Engineer: The binder covers a largely hydrophobic, mostly helical surface of an acyltransferase, with a loop and a few charged residues alongside.

The target sequence is: MEKSQGLGLFNASHKFFAEIDSKFLSGFLGQIPTDIWSKLYTLWLKLAGAKIEKGSVVHYKVRVWKPENIIIGKGVSVPASTDMAGMGRIKIGDYTLIGANVSFITNNHPLEEKNLSWQEVLIGTQQDINVGKFCWLMNDTKLIAGRSGLSINDFSWIASGSTVVKDIGKAELWGGSPAKFIRKIHTHHEK

The starting three-helix minibinder is: MSRKEELFKRFNEQMLSMLEVAESYGSFSEAFSSSEGGETLKELLASFLDLLKEIFEFDEEED

This is the structural model for those sequences.
């Protein structure tokens, strides 16, 4: 008996969190740390169905339209500039580092599929993005899920400005647009 | 109704109440600048902070 949350409630939540900023905190709640609104938004997302582990925070400016599709491990900070507005499933493993302006693109429009009406193409499809633990998604990285989704395995680094459209193996450095394998990474933090 | 569903409902009710005040003045900033709007928001926020304590405790119990 799962009830759909209307777009009205999510729009209201995004407006609420976006419009209560640091100026409000400095006025009435000035001794509260500046990140408290992000912790509150993270709690709201968890109540709305997201699975977010201890030590993680989603910045209050990050729009999420389907919280039940968000799975975030331990110790992950999702910065304000992160694009997670798509409706496909996004999993981010423990202690993954997310740089500024990283995009998780889970929607697709299958323009080349035969036998689809234009309306079906406009509705589009949703694919999953799975990021492992201890990854580093450097600034301005775009993760674009294809028909099979996208997987970035543990301990992998994605160089700044990269566009990732292929799965990345464990402990690999990739870069470029489109991103390509550069080398294996020797990590000191396998636990 | 589960405890999680109850807390979510109460959160959203208080959130919507504060938004309604803000909309009646145009924005949160304009409401806080008004004597009447500012006082109303302070009362709503105090109640909201009490609810946040319940929510934080619930979240910790979930481990």
């Amino acid at each position: 008996m799962e009830k759909s949350q209307g777009l009205g409630l999510f729009n209201a939540s995004h407006k609420f969190f976006a419009e209560i900023d640091s100026k409000f905190l400095s006025g009435f709640l000035g001794q509260i740390p500046t990140d408290i609104w992000s912790k509150l938004y993270t709690l709201w997302l968890k109540l709305a169905g997201a699975k977010i582990e201890k030590g993680s925070v989603v910045h209050y400016k990050v729009r999420v339209w389907k919280p039940e599709n968000i799975i975030i491990g331990k110790g992950v900070s999702v910065p304000a500039s992160t694009d997670m507005a798509g409706m496909g499933r996004i999993k981010i493993g423990d202690y993954t580092l997310i740089g500024a302006n990283v995009s998780f693109i889970t929607n697709n429009h299958p323009l080349e599929e035969k036998n689809l009406s234009w309306q079906e193409v406009l509705i589009g499809t949703q694919q999953d993005i799975n990021v492992g633990k201890f990854c580093w998604l450097m600034n301005d990285t775009k993760l674009i899920a294809g028909r099979s989704g996208l997987s970035i395995n543990d301990f992998s680094w994605i160089a700044s400005g990269s566009t990732v459209v292929k799965d990345i193996g464990k402990a690999e450095l990739w870069g470029g647009s489109p991103a390509k394998f550069i080398r294996k990474i020797h990590t000191h933090h396998e636990k | 109704m589960s405890r999680k569903e109850e807390l979510f409902k109460r959160f959203n009710e208080q959130m919507l109440s504060m938004l309604e005040v803000a909309e009646s003045y145009g924005s949160f900033s304009e409401a806080f600048s008004s004597s009447e709007g500012g006082e109303t928001l302070k009362e709503l926020l105090a109640s909201f902070l009490d609810l946040l304590k319940e929510i934080f405790e619930f979240d910790e119990e979930e481990d």

How do they meet?

Analyst: All structures and binding effects here come from prediction, not laboratory measurement. The binder's first helix lies against target Phe16, Phe17 and Trp44, its second reaches target Phe24, and its third covers target Phe28, Leu40, Leu43 and Leu47. Each step mutates the binder and is compared with the reference, the best design so far.

Engineer: What do p.Leu16Ile and p.Phe28Leu do?

Analyst: They are predicted to strengthen binding and become the reference. In the first helix, Leu16 only grazes target Ala12, while Ile16 rests against target Leu9 and Ala12. In the second, binder Phe28 lies against target Phe16 and Glu19. With the pose shifted, Leu28 instead meets target Leu25, Phe28 and Leu29 and hydrogen-bonds, backbone to backbone, with target Phe24. Leucine may fit that hydrophobic loop edge better, but neither mutation is isolated.

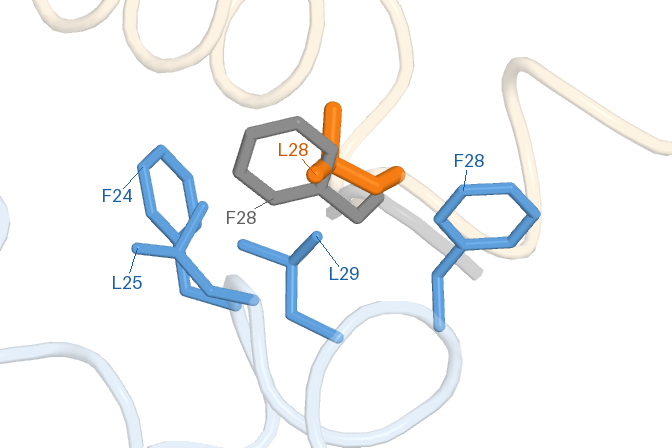
Here p.Phe28Leu appears by target Phe24, Leu25, Phe28 and Leu29, with the old side chain gray, the new orange and target residues blue. The close-ups each come from a single predicted structure, whose polar contacts are dashed; the text counts only contacts that most of the models share.

Engineer: And p.Ser27Met?

Analyst: It is expected to hurt. Ser27 sits in a binder loop against target Phe24, and with methionine the binder has no reliable placement. The turn may need a small or polar residue.

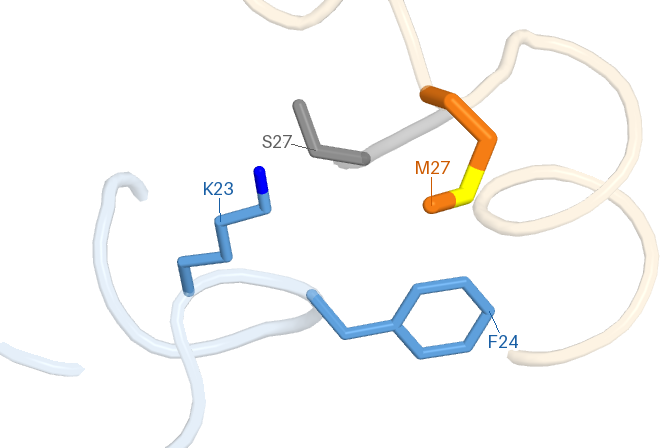
The p.Ser27Met variant is laid onto the earlier pose near target Lys23 and Phe24.

Engineer: What about p.Ala22Ser?

Analyst: It ranks lower. Ala22, in the first helix, touches target Phe24; serine trades that for a hydrogen bond to target Glu19, and binder Asn12 loses its bond to target Ser13. A small nonpolar contact seems more valuable here.

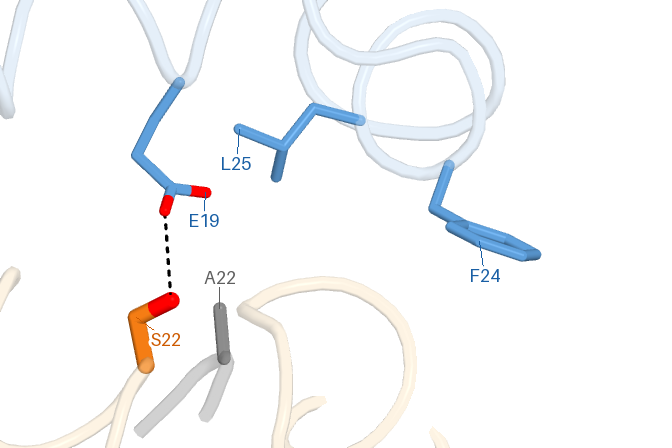
The p.Ala22Ser site is shown with target Glu19, Phe24 and Leu25.

Engineer: How do p.Ile16Val and p.Ala22His fare?

Analyst: They score below the reference, with no dependable pose. Valine may reach target Leu9 and Ala12 less well, or histidine may crowd target Phe24.

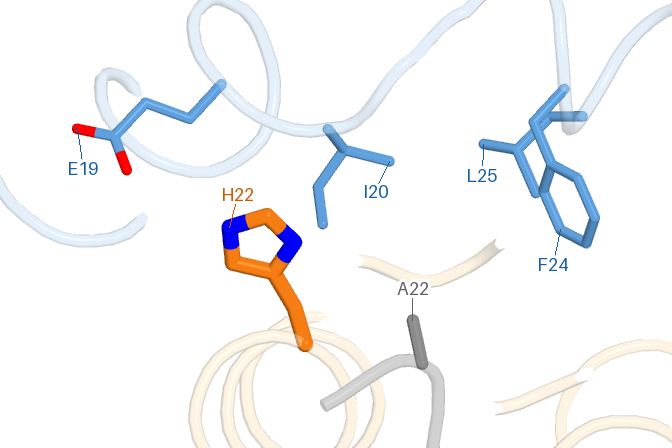
Target Glu19, Ile20, Phe24 and Leu25 accompany p.Ala22His.

Engineer: What follows from p.Leu7Gly with p.Phe58Arg?

Analyst: They are predicted to weaken binding greatly. Leu7 and Phe58 touch target Leu47 from the first and third helices, and the variant's placement is uncertain. Glycine removes hydrophobic cover and can loosen a helix, while arginine brings charge to a greasy spot; either could be responsible.

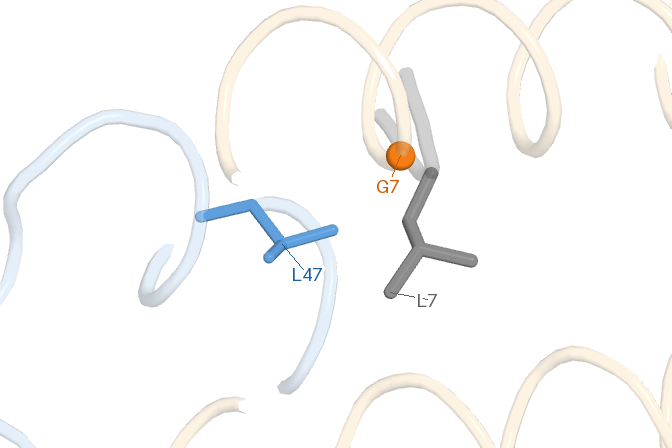
The p.Leu7Gly site is drawn with target Leu47.

Engineer: And p.Phe8Ala?

Analyst: It ranks far lower. The first-helix ring nestles among target Phe10, Trp44, Leu47 and Ala48, and alanine leaves no trustworthy pose. A methyl group presumably cannot fill that hydrophobic space.

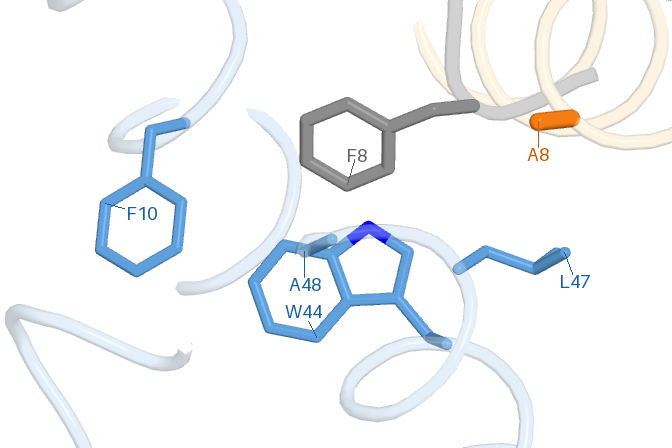
Target Phe10, Trp44, Leu47 and Ala48 surround p.Phe8Ala.

Engineer: What does p.Met15Leu do?

Analyst: It is predicted to stabilize the complex and is carried forward. Met15, midway along the first helix, touches target Ser13, Phe16, Phe17 and Trp44; leucine keeps all but Trp44. The contacts don't explain the gain, though a less flexible side chain may cost less to hold in place.

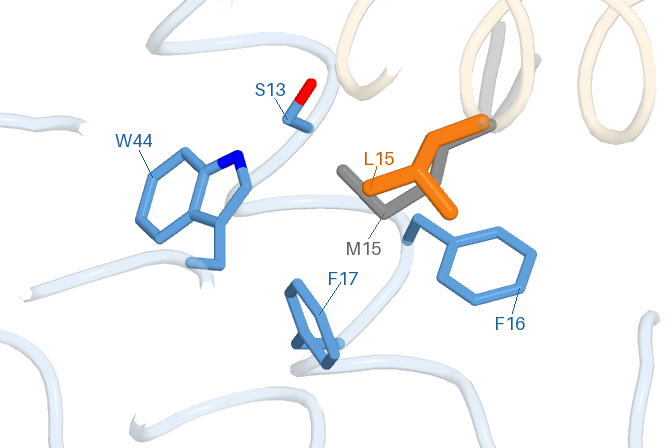
The p.Met15Leu site is shown with target Ser13, Phe16, Phe17 and Trp44.

Engineer: How about p.Glu23Ile, p.Gly26Leu and p.Leu45Ala together?

Analyst: They are expected to hurt badly, and the pose becomes unreliable. In the reference, Glu23 touches target Phe24, loop residue Gly26 skims it, and third-helix Leu45 meets target Phe28. Straining the turn or uncovering target Phe28 could each contribute.

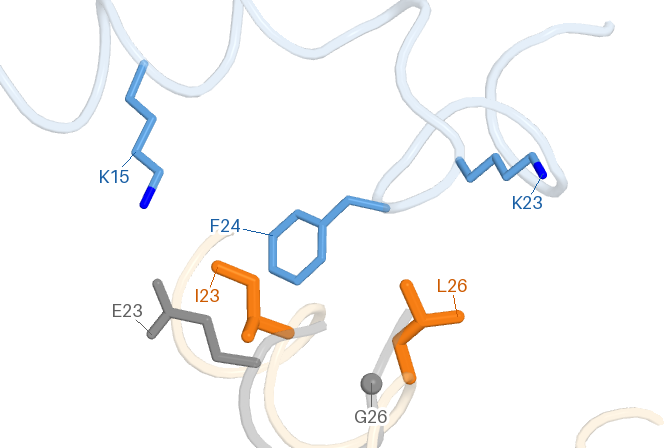
The variant with p.Gly26Leu and p.Glu23Ile is laid onto the earlier pose near target Lys15, Lys23 and Phe24.

Engineer: And p.Leu15Val?

Analyst: It scores far below the reference, with no credible placement. Leucine reaches target Ser13, Phe16 and Phe17. Valine is shorter than leucine or methionine and less suited to a helix, so hydrophobicity alone seems insufficient.

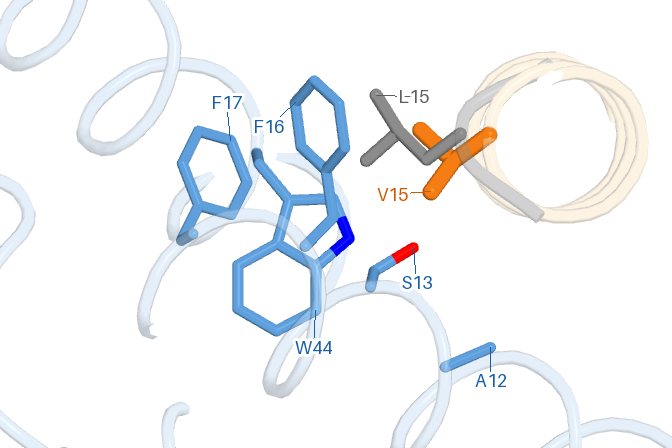
Target Ala12, Ser13, Phe16, Phe17 and Trp44 frame p.Leu15Val.

Engineer: What happens with p.Ala22Pro and p.Ile55Val?

Analyst: They are predicted to destabilize the complex severely. In the third helix, Val55 keeps isoleucine's contacts with target Leu43 and Leu47. Pro22, however, loses steady contact with target Phe24, as does binder Ser27, and binder Leu28 loses its backbone bond there. Proline distorting the helix is plausible but unproven.

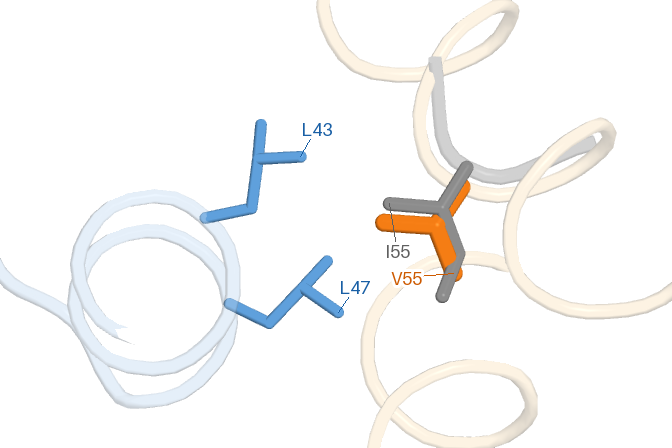
The p.Ile55Val site is drawn with target Leu43 and Leu47.

Engineer: And p.Ala22Phe with p.Leu45Tyr?

Analyst: The pair ranks much lower and has no convincing pose. Ala22 and Leu45 already touch target Phe24 and Phe28, respectively, so either larger ring may lack room.

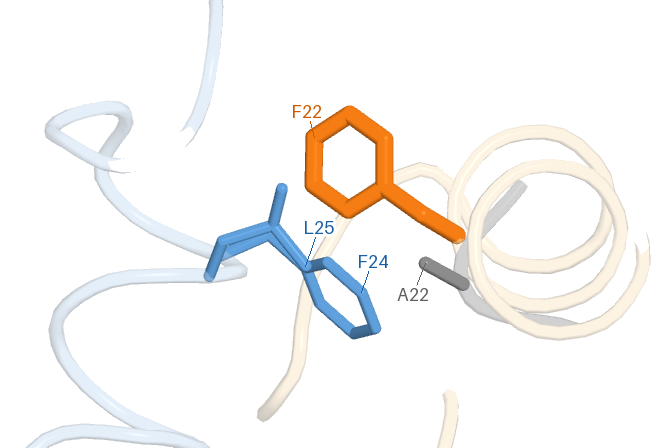
Target Phe24 and Leu25 appear beside p.Ala22Phe.

Engineer: What about p.Lys4Arg, p.Phe11Met and p.Asn12Ser?

Analyst: These first-helix mutations are expected to help and enter the reference. Arg4 keeps lysine's contact with target Leu47 and adds a hydrogen bond to its backbone. Met11 retains target Trp44 but lets go of Leu47. Ser12, like asparagine, touches target Leu9 and hydrogen-bonds to target Ser13 and Trp44. Elsewhere, binder Lys9 gains target Leu9, and binder Leu41 gains target Phe28. Arginine's bond may contribute, but the credit cannot be divided.

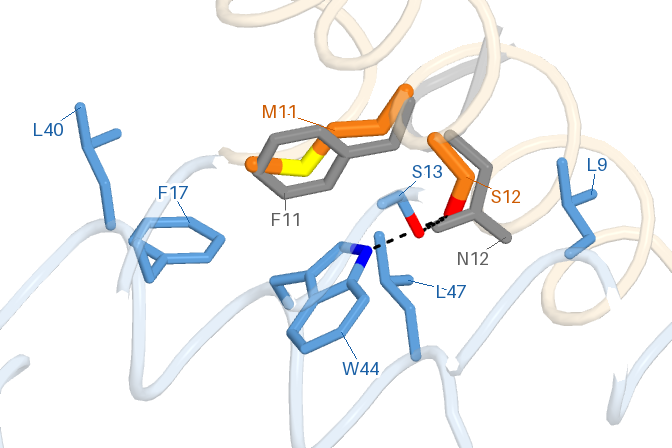
Both p.Asn12Ser and p.Phe11Met are shown with target Leu9, Ser13, Phe17, Leu40, Trp44 and Leu47.

Engineer: What does p.Ile55Ser do?

Analyst: It is predicted to weaken binding sharply, leaving the placement in doubt. Isoleucine covers target Leu43 and Leu47, and in this setting a small polar group may replace it poorly.

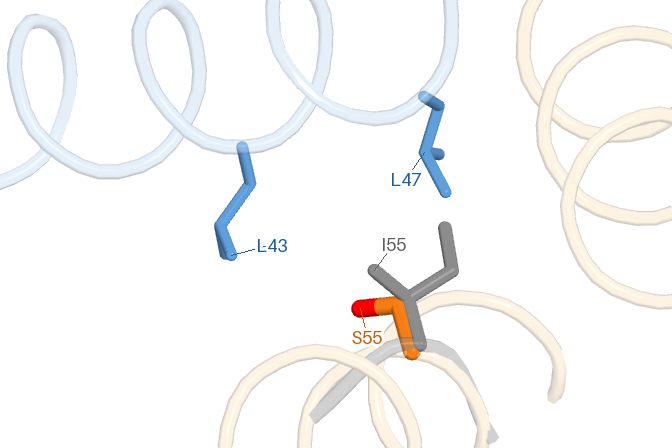
The p.Ile55Ser variant is laid onto the earlier pose by target Leu43 and Leu47.

Engineer: And p.Val21Ile?

Analyst: It scores far below the reference. Neither side chain at this first-helix position steadily touches the target, yet binder Leu19 loses target Phe16, and binder Leu28 and Ser29 lose target Phe28. The extra bulk may disturb the binder's own packing.

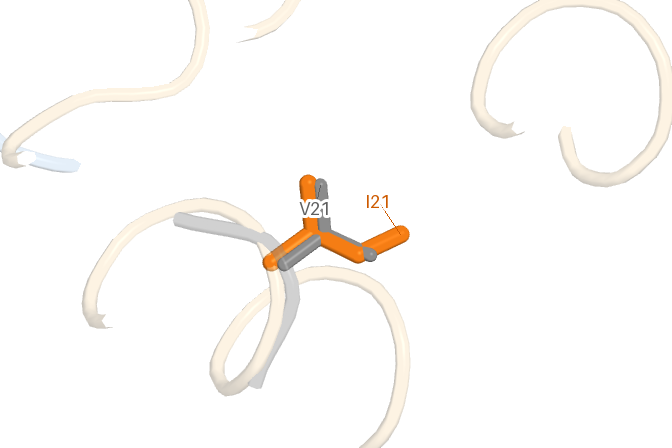
The p.Val21Ile site has no target residue close enough to draw.

Engineer: How does p.Glu23Lys fare?

Analyst: It ranks about level, so the reference stays. Glu23 has no steady target contact in this reference. Lysine forms a salt bridge with target Glu19 and touches target Phe24, but binder Asp63 loses its bridge to target Lys54, perhaps offsetting the gain.

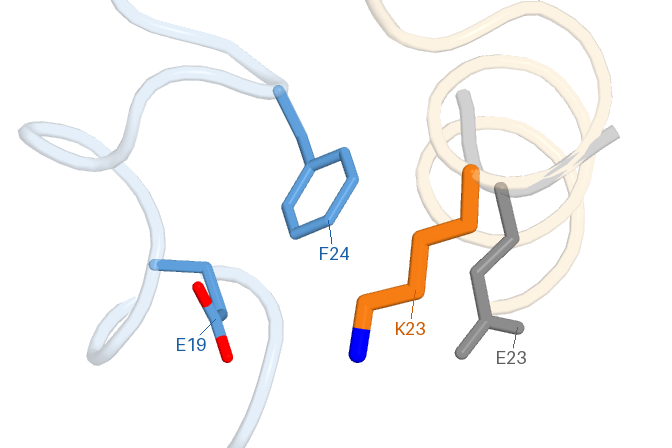
Target Glu19 and Phe24 are drawn with p.Glu23Lys.

Engineer: And p.Glu23Lys combined with p.Ile55Ser and p.Phe56Ile?

Analyst: Predicted binding is essentially unchanged, and the reference stays. Lys23 touches target Phe24 without the salt bridge. Ser55 only brushes target Leu43 and Leu47, and Ile56 makes lighter contact with target Leu43 than phenylalanine does. Binder Met11 gains target Leu40 and Leu47, which may compensate, though binder Leu41 and Leu45 lose target Phe28. The cost of Ser55 evidently depends on its companions, for reasons the contacts don't settle.

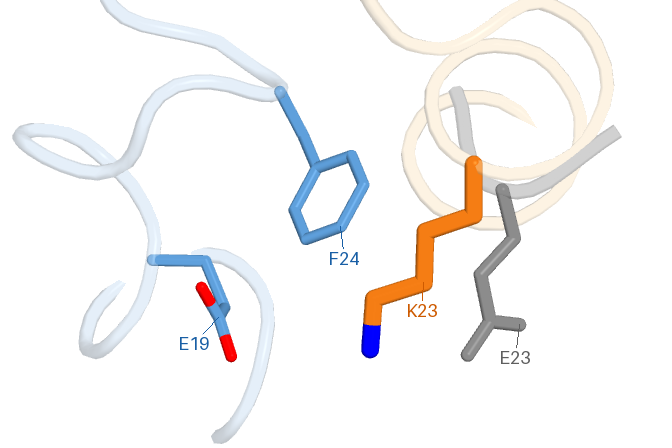
The p.Glu23Lys site in this combination is shown with target Glu19 and Phe24.

Engineer: What about p.Asp59Val and p.Asp63Asn?

Analyst: They are predicted to destabilize the complex. Third-helix Asp59 forms a salt bridge with target Lys46, and terminal Asp63 with target Lys54. Valine only grazes target Leu43 and Lys46, and asparagine has no steady partner. Losing negative charge beside these lysines probably matters.

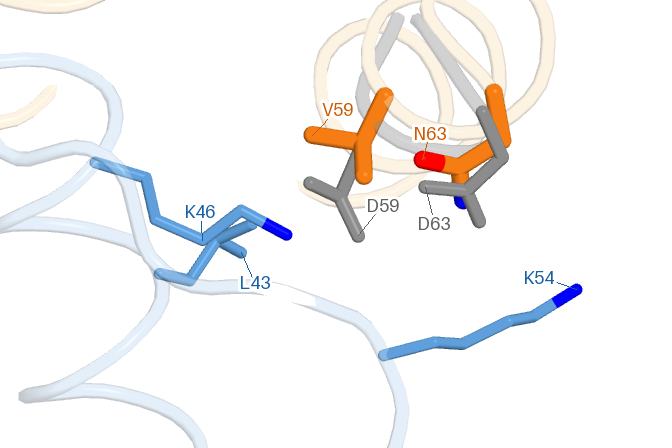
Both p.Asp59Val and p.Asp63Asn appear with target Leu43, Lys46 and Lys54.

Engineer: And p.Arg4Lys, p.Leu7Gly and p.Ala22Glu?

Analyst: They rank far lower, without a reliable pose. Arg4 and Leu7 both engage target Leu47, and Ala22 touches target Phe24. Earlier references tolerate Lys4, so suspicion falls more on glycine's missing side chain or glutamate's charge near target Glu19, neither of them isolated.

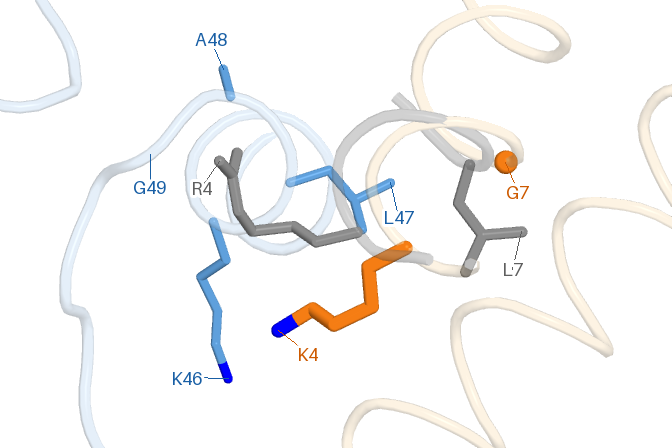
The variant with p.Arg4Lys and p.Leu7Gly is laid onto the earlier pose by target Lys46, Leu47, Ala48 and Gly49.

Engineer: Which design comes out best?

Analyst: The one carrying p.Lys4Arg, p.Phe11Met, p.Asn12Ser, p.Met15Leu, p.Leu16Ile and p.Phe28Leu. It ranks far above the start, with a confidently predicted interface.

Its sequence is: MSRREELFKRMSEQLISMLEVAESYGSLSEAFSSSEGGETLKELLASFLDLLKEIFEFDEEED

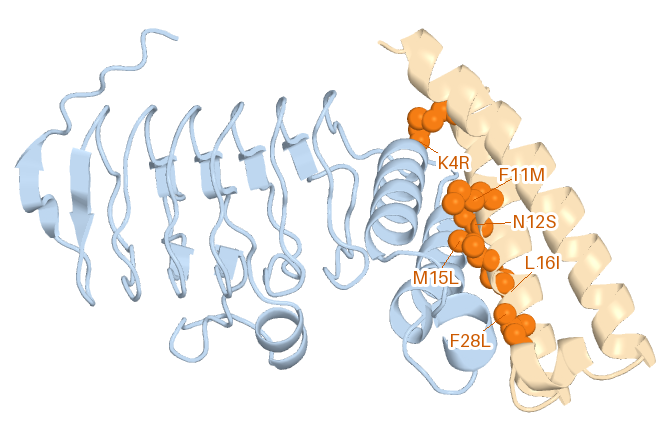
The final complex shows the target in pale blue, the binder in pale orange and changed side chains as orange spheres.

Engineer: So what does this target want?

Analyst: The predictions favor well-fitted hydrophobic side chains. The clearest cases are binder Phe8, a large ring by target Trp44, and Leu15 against target Phe16 and Phe17. Binder Ile55 covers target Leu43 and Leu47, though its importance varies with context. Ala22 suits target Phe24, and the loop seems to prefer small Ser27.

On evidence from combined mutations, they also favor binder Leu7 and Phe58 around target Leu47, Ile16 by target Ala12, and Leu28 and Leu45 against target Phe28. Polar support comes from binder Arg4 bonding to the target backbone, Ser12 bonding to target Ser13 and Trp44, and Asp59 and Asp63 facing target lysines.

They disfavor shortening binder residues 8 or 15, enlarging 21 or 27, replacing Ala22, or neutralizing both aspartates. Glycine or proline in the first helix appears only in poorly ranked combinations, and a new hydrogen bond or salt bridge need not improve predicted binding.